Designing a minibinder against a bacterial DUF5666 protein

The target was a bacterial protein containing a DUF5666 domain, and the sequence used may cover only one domain of it.

Target sequence: MQRLTLFAAGLVLSTGALAHHGWSEYQSDKPLDLSGTIEQAGYEQPHGFVRLKTADNKTWLVVLAPPSRMESRGLAREMLKPGQRATVHGYPHRSKSDELRAENITIEGKKTELR

The site combined short helical stretches with neighboring loops and strands. The starting binder was a helical miniprotein of 87 residues.

Starting binder: SAEEEALRRLEELLREDLPPPMFYAELEDIIDEVLYGAVSFKAAVEFIRELDEFLLRDGGRMSKREVVRAAFRRFRDFIREYRRRNQ

Predicted starting complex, target first:
Amino acid sequence: MQRLTLFAAGLVLSTGALAHHGWSEYQSDKPLDLSGTIEQAGYEQPHGFVRLKTADNKTWLVVLAPPSRMESRGLAREMLKPGQRATVHGYPHRSKSDELRAENITIEGKKTELR
Amino acid sequence: SAEEEALRRLEELLREDLPPPMFYAELEDIIDEVLYGAVSFKAAVEFIRELDEFLLRDGGRMSKREVVRAAFRRFRDFIREYRRRNQ
């Protein structure tokens, strides 16, 4: 009775050089506030994210925290849903005009610190 | 190994010129990423919560090098204990 079924995980993807959304890529001296509607969300490694559509019809990629930090800070997976309104305080990317990394995010009046 | 990757990335962090708030956030990013796949999600959440508390309590009184050394030791001990319990 020792039939261990091992699934070979998708071998395609393990790169030690995954693109990091490191804090050095963002303009920490130029904070920005965005408000909008979540069009897409991910609660995943290396960082969670939302695609946030703002009133000017621009969609921002908002980089959040890794899932374990989000969970420990009280931002549960089910809080990140398309259709939810969110406010984000964060820092724009140095070279990508539609990307921001969040210091905090507010959903349904609950502010979560992500830094 | 997760320990070797963590040490390598934490050493790289020390060479960056990040303001203290961003330095602590990046340190946690590194630790989060190396915990991924190495421990259960519940264990990762538990360790990150403890690391947050350590950084809030003690980080401001330590140099960046001292913070990295302490964080790595905590991470290493946690990983070794986790593996021992799950062998």

On the target, the site included the aromatic residues W23 and Y91, a loop bearing Q45, P46 and H47, a stretch running from P66 to R73, and the arginines R101 and R115. The binder laid its second helix, from M22 to Y36, across this surface, while its third helix met the stretch from target P67 to R73. Nothing was tested at the bench, so all structures and effects on binding here are a model's predictions. Each mutant was made from the working design, meaning the best design so far, and compared with it.

The first mutant carried D32N, in the second helix, and its predicted affinity decreased sharply. Binder D32 had packed against target P66, hydrogen bonded to S68 and formed a salt bridge with R69. Asparagine kept the P66 and S68 contacts and added a hydrogen bond to Q45, but the salt bridge disappeared. Since the two side chains are nearly the same shape, the loss of negative charge was the likely cause. The working design kept D32.

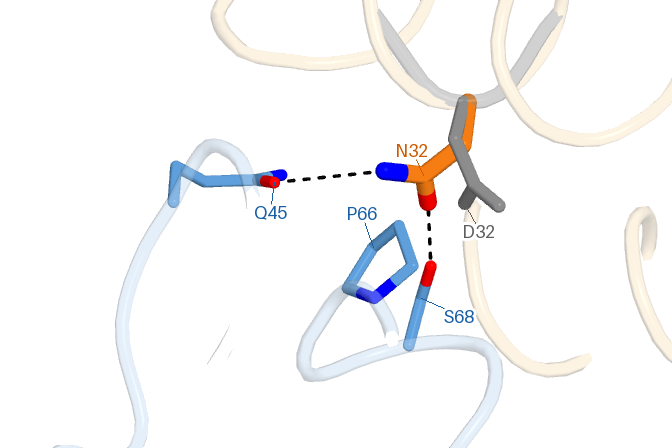
D32N beside target Q45, P66 and S68, with the old binder laid onto the new pose, the old side chain in gray, the new one in orange and target residues in blue. Here and below, any dashes link polar atoms that lie close in one sampled model; the description keeps to bonds found in a majority of the models.

With A25S, also in the second helix, the modelled interface improved greatly. The alanine had rested against target W23 and R115. Serine preserved that packing and hydrogen bonded to W23 and R69, with a backbone hydrogen bond to R69 as well. Elsewhere, binder L18 gained packing against W23, and binder D32 a hydrogen bond to Q45. A hydroxyl adds little bulk, so it probably satisfied nearby polar groups without disturbing the close fit. This mutant became the working design.

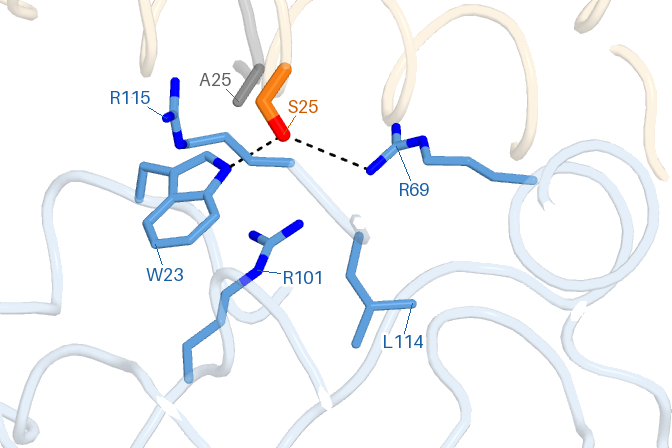
A25S among target W23, R69, R101, L114 and R115.

One helical turn along, D29S caused a large decrease in predicted affinity. Binder D29 had hydrogen bonded to target H47 and formed salt bridges with R69 and R101, whereas serine managed only a hydrogen bond to R69. Binder E26 picked up contacts with W23 and R101, but binder L18 lost its packing on W23 and binder E33 its packing on P46. Serine was probably too small to engage enough of the surrounding surface, and the substitution was dropped.

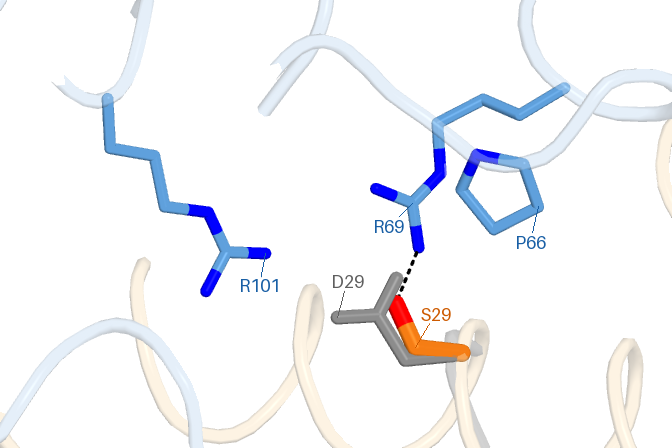
D29S with target P66, R69 and R101, the old binder laid onto the new pose.

When M22H was made near the start of the second helix, the modelled interface deteriorated badly. Methionine had packed against target W23, S28, Y91 and R115. Histidine retained the others but lost R115, and the side chain of binder S25 lost its hydrogen bond to R69. A polar imidazole may be a poor substitute for a nonpolar side chain in a patch lined by aromatic rings. M22 stayed in place.

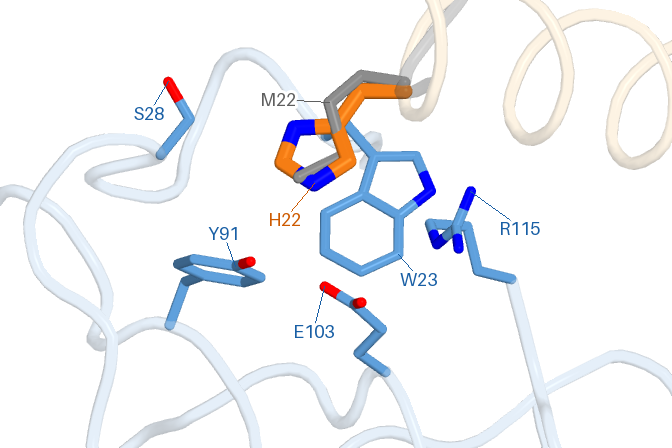
M22H with target W23, S28, Y91, E103 and R115.

D32N was then tried on the design containing S25, and predicted affinity again fell steeply. Here aspartate and asparagine made the same contacts, hydrogen bonding to target Q45 and S68 and packing on P66, although binder S25 lost its side-chain hydrogen bond to R69. The contacts at position 32 therefore did not explain the result. Charge acts over a distance, and an aspartate may have been useful near this arginine-rich surface even without a salt bridge. The substitution was discarded.

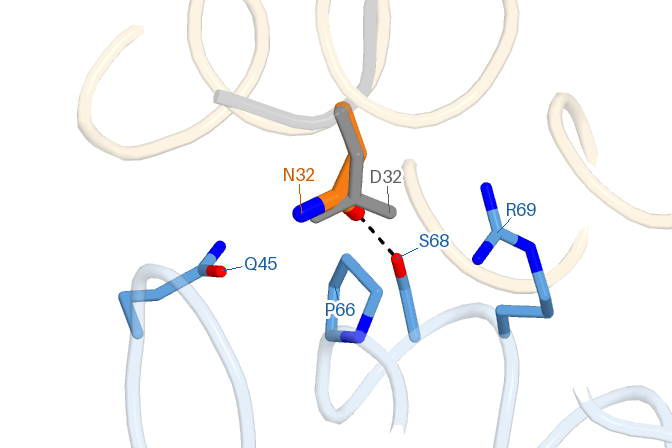
D32N in the S25 background, with target Q45, P66, S68 and R69.

The next mutant combined M22F and E26D, and predicted affinity increased. Phenylalanine covered the same target residues as methionine, W23, S28, Y91 and R115, offering a flat, nonpolar ring to that patch. At binder position 26, the shorter aspartate gave up glutamate's hydrogen bond to target H20, kept the one to the W23 backbone, and gained packing on G22 and W23 and a salt bridge with R101. Binder D29 also came to rest against P66.

The gain could not be assigned to either substitution alone. It came despite the loss of a salt bridge from binder E28 to R73 and of the S25 side-chain hydrogen bond to R69, which suggested that this hydrogen bond was dispensable. Both substitutions were carried forward.

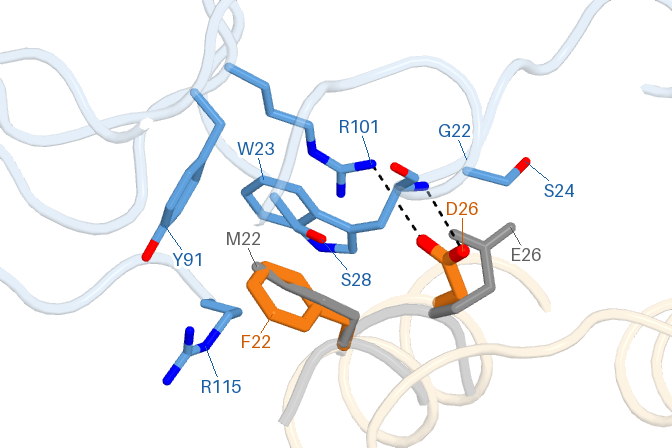
M22F and E26D with target G22, W23, S24, S28, Y91, R101 and R115.

E28L left predicted affinity essentially unchanged. Binder E28, in the second helix, had formed a salt bridge with target R69, and leucine packed against that arginine instead. Binder E16 gained a hydrogen bond to S24, and binder S25 recovered its bond to R69. Either the new contacts compensated or the salt bridge had contributed little. The working design retained E28.

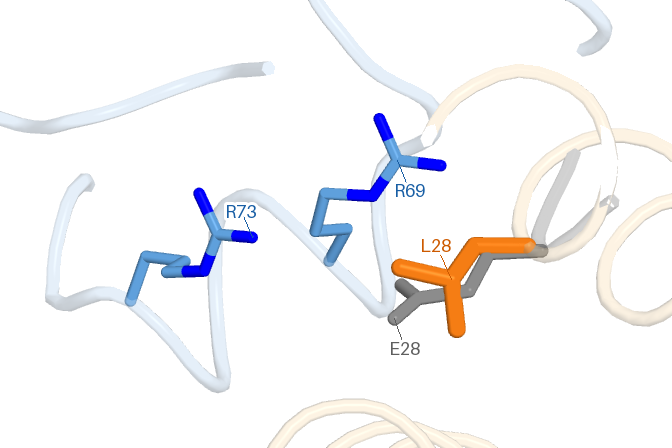
E28L beside target R69 and R73.

R9Y, in the first helix, was paired with A44F, in the third, and the modelled interface deteriorated severely. Both original residues had been marginal to the site, R9 grazing target H20 and A44 grazing S68. The mutant could not be placed reliably on the target, so no new contacts could be read. A bulky ring may have crowded the interface or the binder's own helices, but which substitution did the damage was unknown. Neither was kept.

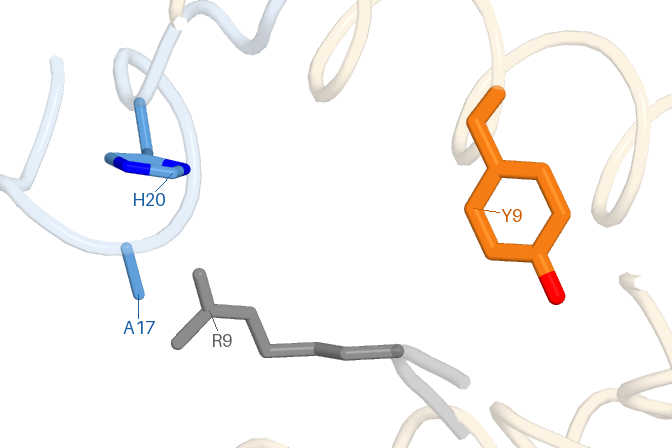
R9Y near target A17 and H20, with the mutant laid onto the earlier design's pose.

Making D29E and F41Y together had no appreciable effect on predicted affinity. Glutamate preserved the contacts of binder D29 with target H47, P66, R69 and R101, and added packing against R69. In the third helix, F41 had lain against target P67, S68 and E71; tyrosine lost S68 but hydrogen bonded to E71. Binder S25 regained its bond to R69, while binder D32, E33 and V45 lost packing on P66, P46 and S72, respectively. These conservative substitutions seemed tolerable as a pair, though opposing effects could have cancelled, and the working design stood.

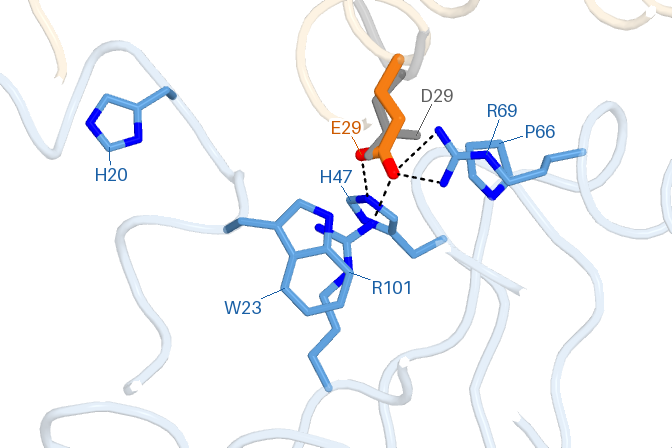
D29E with target H20, W23, H47, P66, R69 and R101.

After E28Q, the modelled interface was about as good as before. Glutamine gave up the salt bridge with target R69 and only brushed R69 and R73, while binder I48 gained packing on S68. Taken with the leucine mutant, this indicated that position 28 did not need a charge. The substitution was not adopted.

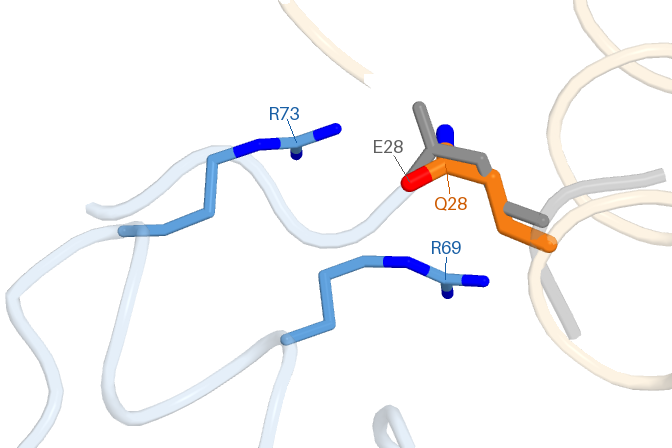
E28Q beside target R69 and R73.

Predicted affinity also held steady with I48V, in the third helix. Valine packed against target R69 as isoleucine had, so the extra carbon was apparently unnecessary. Binder E28 recovered its salt bridge with R73 and binder D29 gained packing on H47, without net benefit. I48 remained.

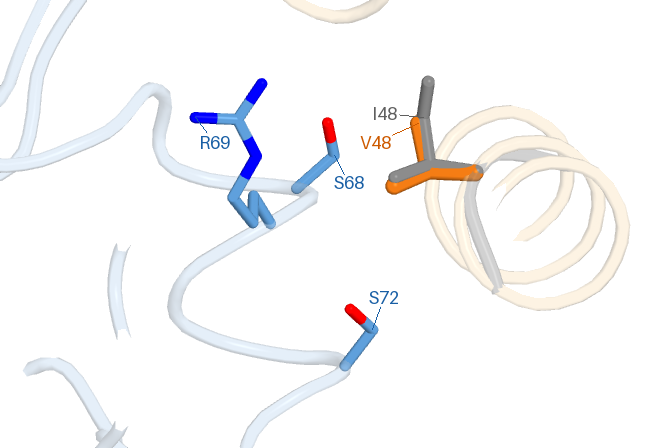
I48V with target S68, R69 and S72, the old binder laid onto the new pose.

The substitution F75M, in the fourth helix, increased predicted affinity. Neither phenylalanine nor methionine made sustained contact with the target, so the contacts offered no explanation. The more flexible methionine may have let the binder's helices settle into a more suitable arrangement, but that was conjecture. This mutant became the working design.

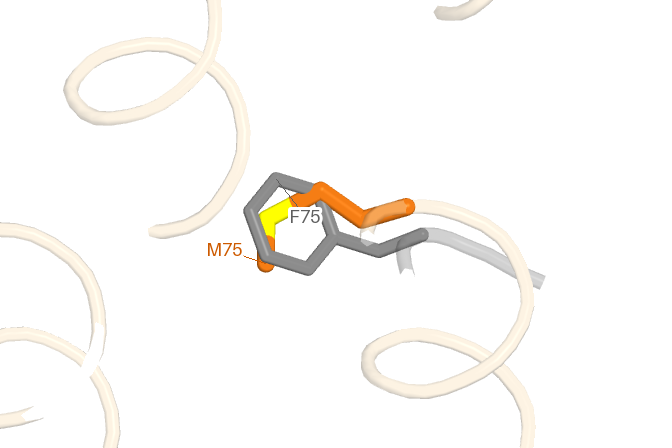
F75M, with no target residue close enough to be drawn.

Back in the second helix, D29Y made little difference to predicted affinity. Tyrosine abandoned the aspartate's salt bridges with target R69 and R101 and its hydrogen bond to H47. It kept the packing on H47 and P66 and extended it to P46, and binder S25 regained its side-chain bond to R69. Position 29 thus appeared to accept either an acid that paired with the arginines or a ring that covered the histidine and prolines; serine had supplied neither. The working design kept D29.

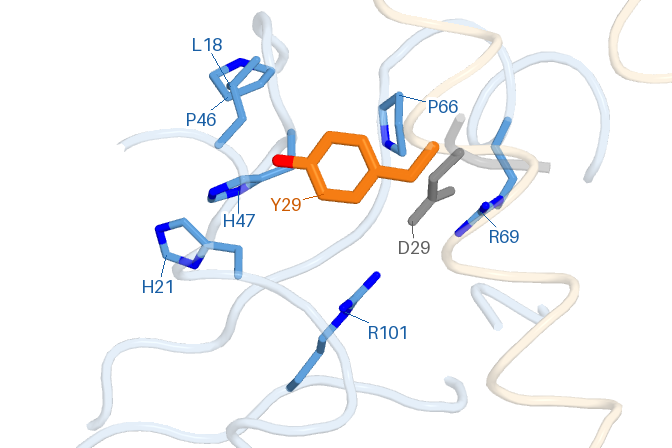
D29Y with target L18, H21, P46, H47, P66, R69 and R101.

With S25D, predicted affinity decreased. Like serine, aspartate hydrogen bonded to target W23 and packed on W23 and R115, and it replaced the backbone hydrogen bond to R69 with salt bridges to R69 and R101. Those contacts looked favorable and did not account for the decline. Possibly it was costly to bury a larger, charged group beside binder D26 and D29, which already paired with these arginines. S25 was retained.

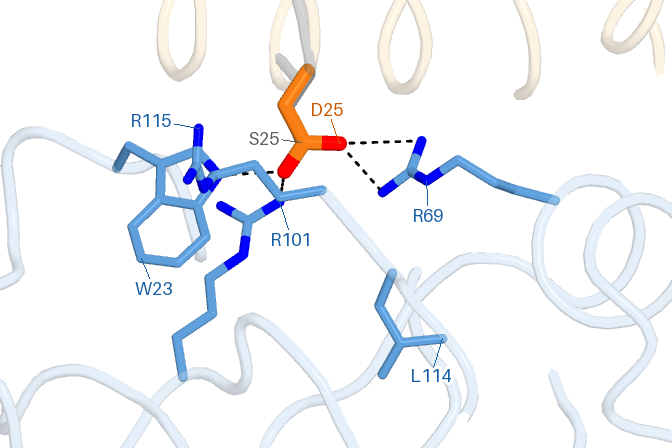
S25D among target W23, R69, R101, L114 and R115.

R49S, in the third helix, produced no real change in the modelled interface. The arginine had by then only skimmed target S72, and serine formed a hydrogen bond to it. Such a bond at an exposed edge competes with water and was probably worth little. The substitution was not carried forward.

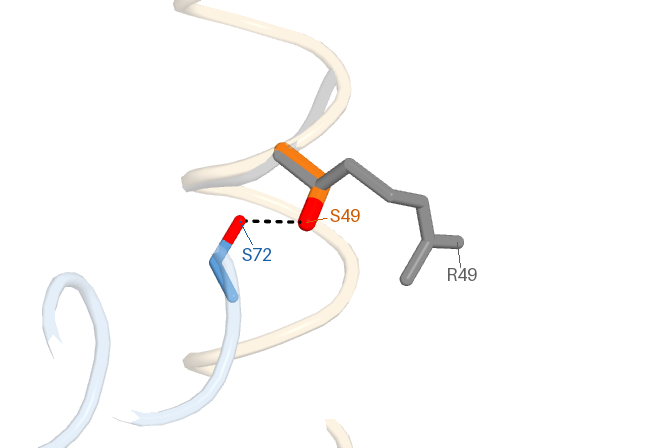
R49S beside target S72.

For Y36F, at the end of the second helix, predicted affinity stayed about level. Both rings packed against target Q45, which suggested that the tyrosine hydroxyl added little. The working design kept Y36.

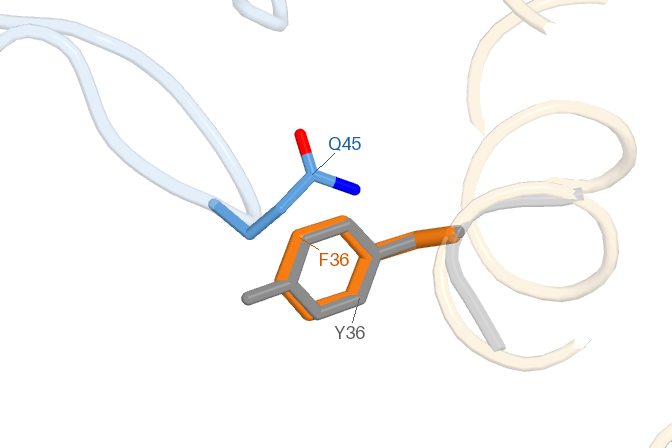
Y36F beside target Q45.

The best design overall carried M22F, A25S, E26D and F75M. Its predicted affinity was far higher than that of the starting binder, and its interface was modelled with confidence.

Final binder: SAEEEALRRLEELLREDLPPPFFYSDLEDIIDEVLYGAVSFKAAVEFIRELDEFLLRDGGRMSKREVVRAAFRRMRDFIREYRRRNQ

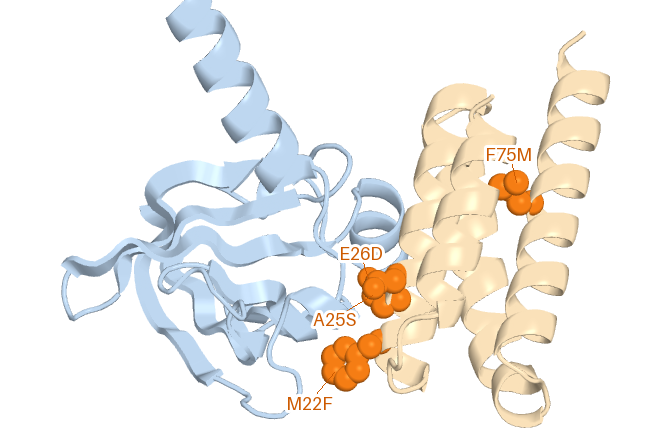
The whole final complex, with the target in pale blue, the binder in pale orange and the side chains that differ from the start as orange spheres.

The predictions favored a binder whose second helix carried most of the interface. Position 22 suited a large nonpolar side chain against target W23, Y91 and R115, and position 25 a small, neutral hydroxyl beside W23 and R69. Aspartate at 26 reached target R101, although its benefit was seen only together with F22. Position 29 called for an acid facing R69 and R101 or a tyrosine covering P46, H47 and P66, and position 32 for aspartate beside Q45, P66 and S68. In the third helix, binder F41, V45 and I48 supplied nonpolar packing along target P67 to S72, with binder D52 pairing with R73. Binder positions 28, 36, 48 and 49 tolerated the alternatives tried, and methionine was favored at 75, away from the site. The predictions argued against histidine at 22, aspartate at 25, serine at 29, asparagine at 32, and the combination of tyrosine at 9 with phenylalanine at 44.